The target is a bacterial methylated-DNA--protein-cysteine methyltransferase.

Target sequence: MNATFTDCYTSPLGLVQVSASCDAITAVTFVDHPPSKVNANALTTLAIDQLSEYFTGHRHAFTLPLEAAGTPFQKQVWQALLSIEYGSLASYSDIATEIGNPKAVRAVGAANGKNPIAIVVPCHRVIGKNGTLTGYAGGIDKKQQLLALEQRRT

Starting minibinder sequence: SPSPAERRYFARKKRDYGRVIRRLQRQIREVRESGGSLAEYRRLVRMLATLIRLFLRVVRAYLQ

Every structure and binding outcome described here was computed rather than measured.

## Trial 1: V20W and L54N

In the starting design, the first parent, V20 on helix 1 lay against target T45 and L46, and L54 on helix 2 against target L43. For V20W with L54N, predicted binding was far lower. No reliable complex emerged. Tryptophan may have been too bulky and asparagine too polar, but the pairing left their effects unresolved.

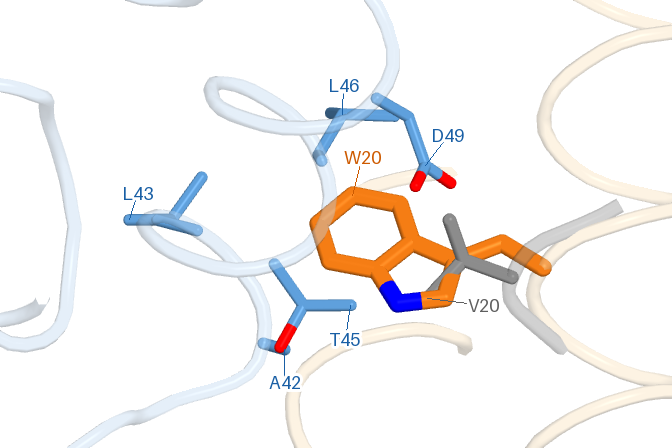
V20W overlaid on the parent's pose near target A42, L43, T45, L46 and D49, with the old side chain gray, the new one orange and target residues blue. Each close-up shows one of several predicted models, with close polar atoms joined by dashes; the text follows the consensus of the predictions, so the two can differ.

## Trial 2: Y17M

Y17, on helix 1, rested on target L46. The Y17M form was predicted to perform worse than the parent. Its placement was uncertain, though a flexible methionine may substitute poorly for a broad aromatic ring.

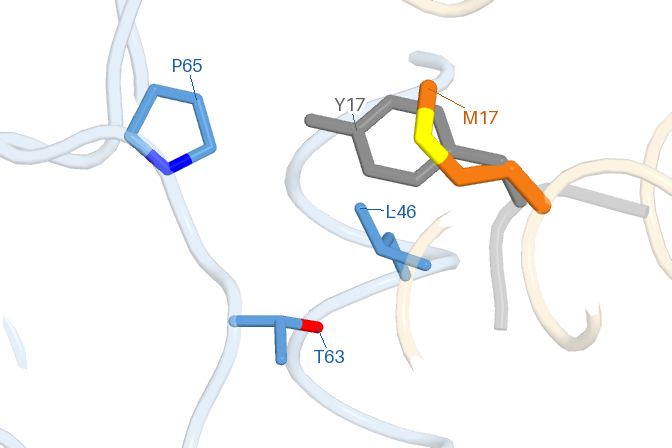
Y17M overlaid on the parent's pose, with target L46, T63 and P65.

## Trial 3: K13A

K13, on helix 1, leaned against target T63. Applied to this binder, K13A was predicted to be highly beneficial, and the variant became the parent. Alanine still touched T63. Elsewhere, binder R12 reached target A61, binder T50 met target A42, and binder R53 hydrogen-bonded to the backbone of target C22, while binder V20 and M47 lost target L46 and N41, respectively. Removing the long lysine probably let both helices settle differently.

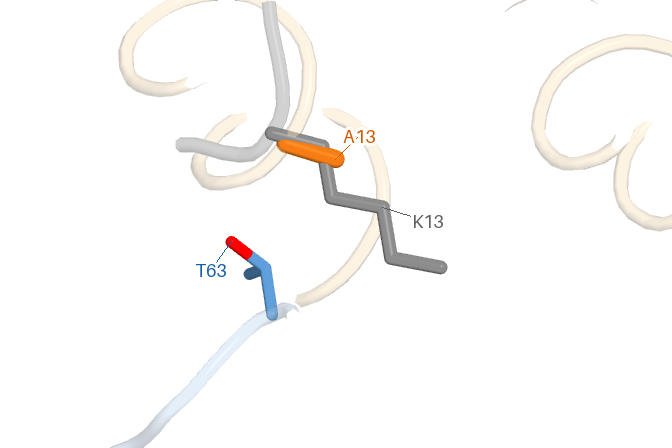
K13A beside target T63.

## Trial 4: L51F

L51, on helix 2, sat against target A42. The prediction classed L51F as affinity-reducing. Phenylalanine touched both A42 and target L46, but binder R53 lost its hydrogen bond to target C22. The larger ring may have nudged the helix out of position.

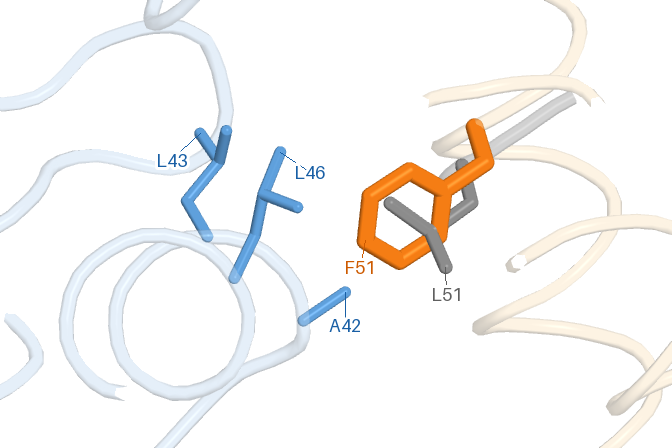
L51F with target A42, L43 and L46.

## Trial 5: Y9R

Y9, on helix 1, packed against target T63. With Y9R installed, the design was expected to be a far inferior binder. Arginine only grazed T63, suggesting that the ring supplied packing that a slender, charged side chain could not.

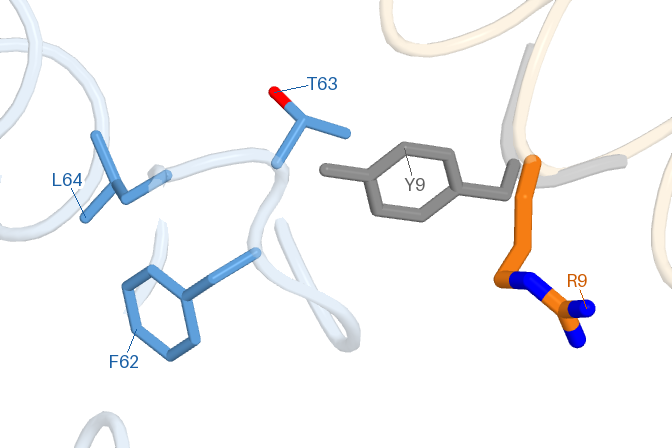
Y9R with target F62, T63 and L64.

## Trial 6: R12S

R12, on helix 1, contacted target A61. With R12S, computed affinity stayed about where it was, and the parent was retained. Serine merely brushed target T63, so the arginine's contact apparently brought little net benefit.

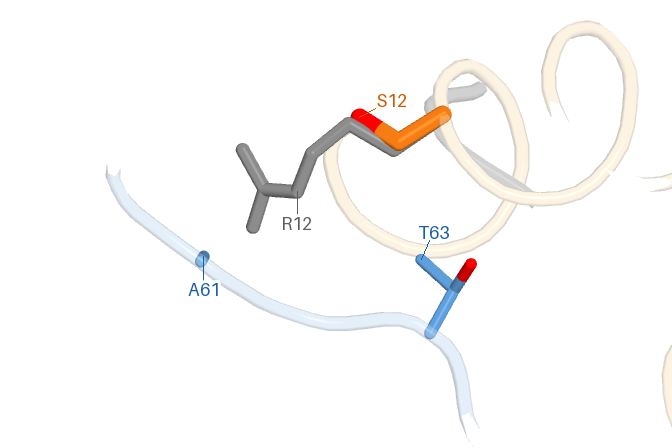
R12S with target A61 and T63.

## Trial 7: D16Q

D16, on helix 1, hydrogen-bonded to target Q50 and T63 and formed a salt bridge with target R59, despite the nearby negative charge of target E53. For D16Q, modelled binding was far lower. The variant could not be placed confidently. Glutamine is longer and uncharged, so it probably could not sustain that polar network.

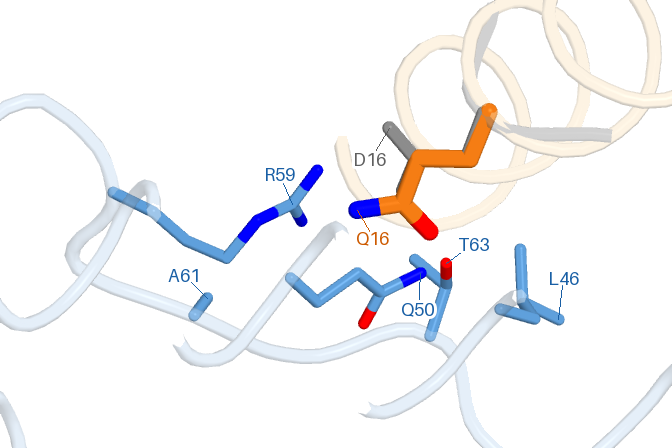
D16Q overlaid on the parent's pose, with target L46, Q50, R59, A61 and T63.

## Trial 8: A13T

The binder's A13 held its methyl group against target T63. The A13T form was predicted to perform worse than the parent. Threonine scarcely met T63, although binder M47 regained target N41. Since alanine outranked both lysine and threonine, this spot seemed to favor a very small side chain.

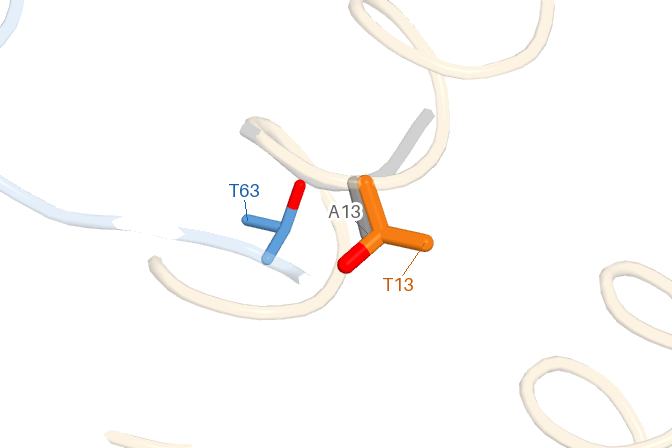
A13T beside target T63.

## Trial 9: T50Q

T50, on helix 2, touched target A42. T50Q was predicted to benefit binding and was carried forward. Glutamine packed against target N41 and A42 and hydrogen-bonded to the backbones of target C22 and A42. Its extra length likely brought the amide to main-chain groups beyond threonine's reach.

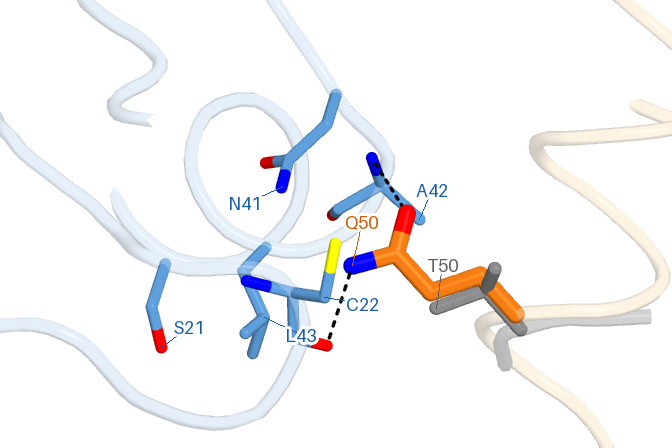
T50Q with target S21, C22, N41, A42 and L43.

## Trial 10: Q50Y

The binder's new Q50 bridged the backbones of target C22 and A42. The prediction classed Q50Y as strongly affinity-reducing. Tyrosine touched both residues but made neither hydrogen bond; binder M47 also lost target A42, while binder R12 gained target T63. Packing alone apparently could not replace the amide's bonds.

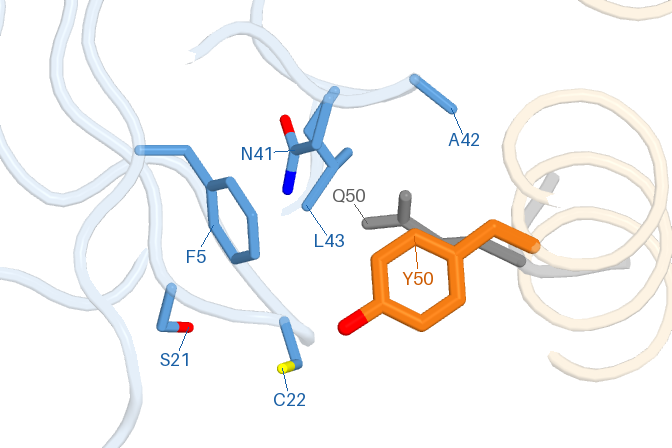
Q50Y with target F5, S21, C22, N41, A42 and L43.

## Trial 11: D16R and R19V

On helix 1, D16 engaged target Q50, R59 and T63, and R19 formed a salt bridge with target E53. With D16R and R19V installed, the design was expected to be a much poorer binder. No dependable pose was found. Placing a positive charge near target R59 and removing E53's partner could both have hurt.

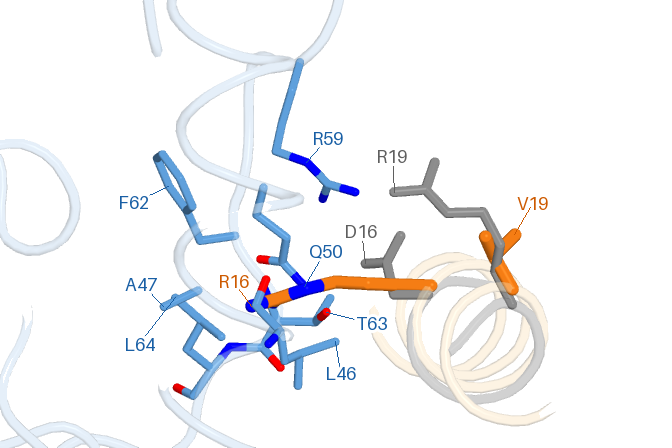
D16R and R19V overlaid on the parent's pose, with target L46, A47, Q50, R59, F62, T63 and L64.

## Trial 12: D16Y and R57G

The parent's D16 held the same polar network, while R57 on helix 2 paired with target D23. With D16Y and R57G, predicted affinity fell sharply. The binding geometry was again uncertain. Given D16Q, losing the aspartate was a plausible cause, though glycine could also have loosened helix 2.

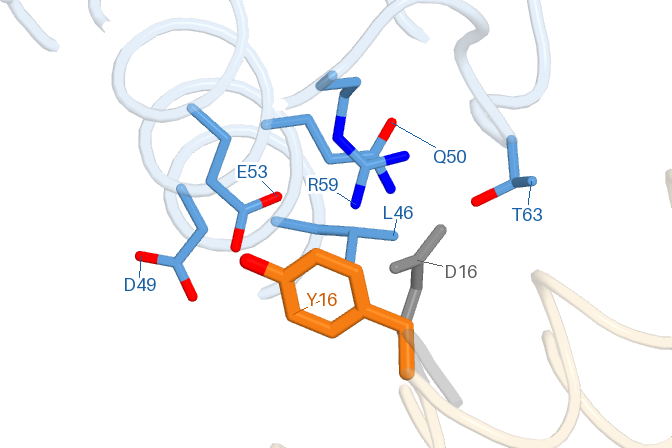
D16Y overlaid on the parent's pose, with target L46, D49, Q50, E53, R59 and T63.

## Trial 13: R12L and L51I

Binder R12 lay against target A61, and binder L51 against target A42. For R12L with L51I, predicted binding was higher, and both replacements entered the parent. L12 spanned target A61 and T63, I51 kept the A42 contact, and binder V20 recovered target L46. Better nonpolar packing was the likely reason, but neither replacement was tried alone.

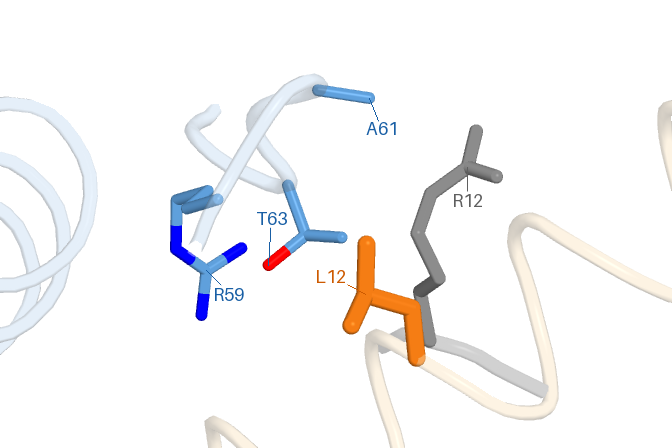
R12L with target R59, A61 and T63.

## Trial 14: R57N

Binder R57 formed a salt bridge with target D23. The R57N form was predicted to perform on a par with the parent and was not adopted. Asparagine made no persistent target contact, so this bridge appeared dispensable.

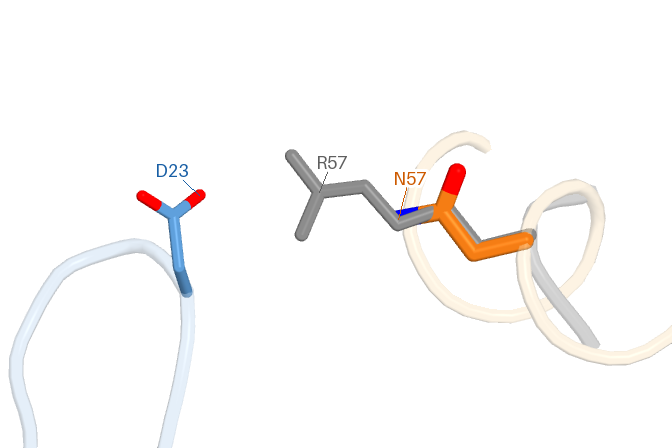
R57N with target D23.

## Trial 15: Q50L and R53T

On helix 2, Q50 bonded to the backbones of target C22 and A42, while R53 bonded to the C22 backbone and paired with target D23. Together, Q50L and R53T were predicted to be detrimental to binding. Leucine kept only the packing against A42, threonine found no lasting partner, and binder V20 lost target L46. The missing polar bonds probably mattered, though each replacement's share was unclear.

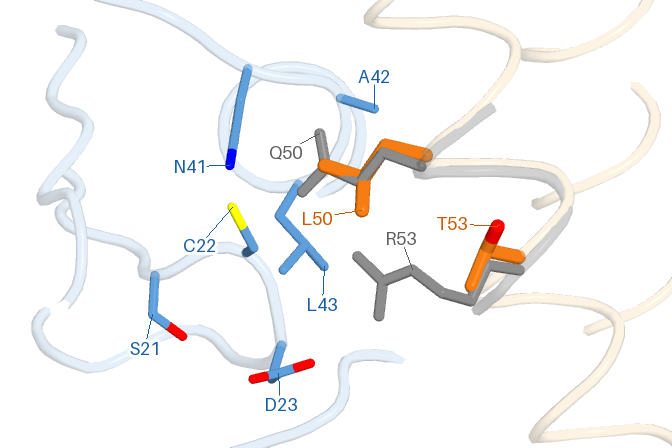
Q50L and R53T with target S21, C22, D23, N41, A42 and L43.

## Trial 16: L54N

Binder L54 now rested against target D23 and L43. On its own, L54N was classed by the prediction as affinity-reducing. Asparagine still touched L43 and added a hydrogen bond to the target C22 backbone. However, binder R53 lost its own bond there, binder Y17 lost one to the target T63 backbone, and binder Q50 stopped packing against target A42. The new bond may have come at the expense of a better overall fit.

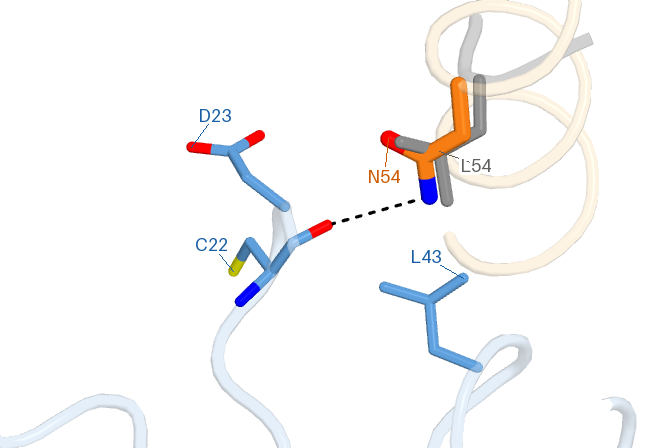
L54N with target C22, D23 and L43.

## Trial 17: L12M

Binder L12 covered target A61 and T63. With L12M, computed affinity stayed about level, and leucine was kept. Methionine touched the same two residues, suggesting that either nonpolar side chain suited this surface.

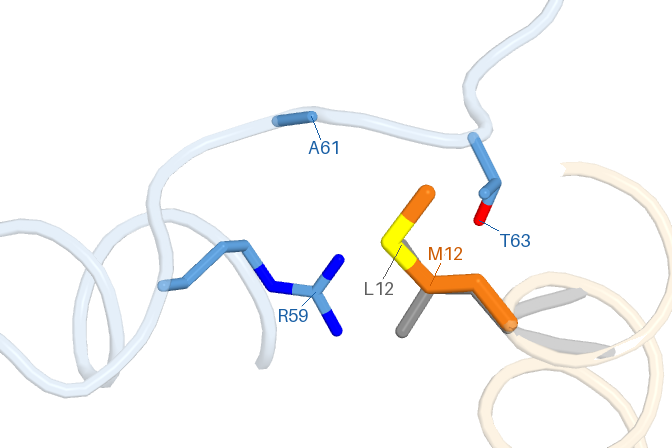
L12M with target R59, A61 and T63.

## What this target wants from a binder

The best design came from trial 13 and carried R12L, K13A, T50Q and L51I. It was predicted to bind far better than the start.

Final sequence: SPSPAERRYFALAKRDYGRVIRRLQRQIREVRESGGSLAEYRRLVRMLAQIIRLFLRVVRAYLQ

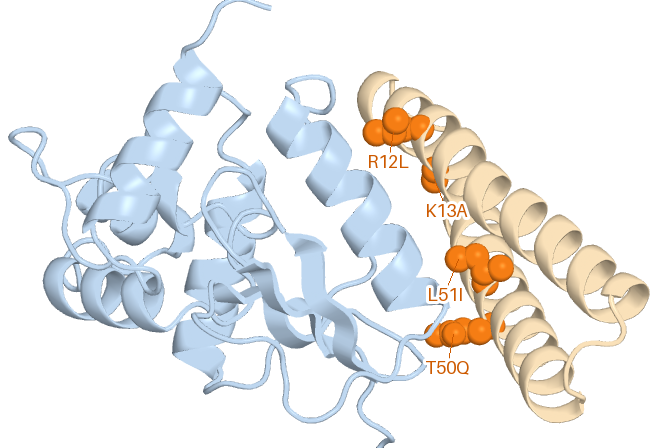
The whole final complex, with the target pale blue, the binder pale orange and side chains that differ from the start as orange spheres.

On helix 1, the predictions favored aspartate at 16, facing target Q50, R59 and T63; every variant lacking it fared far worse. Around target T63, they preferred tyrosine at 9 and a small alanine at 13, while position 12 was tolerant, with leucine and methionine about equal. Binder Y17 and V20 covered target L46. Binder R19 and R23 paired with target E53 and D49, although the value of those bridges was never isolated.

On helix 2, the predictions favored glutamine at 50 to bond with the backbones of target C22 and A42, an aliphatic residue at 51 against target A42, and leucine at 54 against target L43. Binder R53 added polar contacts to target C22 and D23 but was never replaced alone, whereas R57's salt bridge seemed optional.

The predictions argued against giving up the aspartate at binder position 16 or the rings at 9 and 17, enlarging 13, placing aromatic bulk at 50 or 51, and putting a polar asparagine at 54.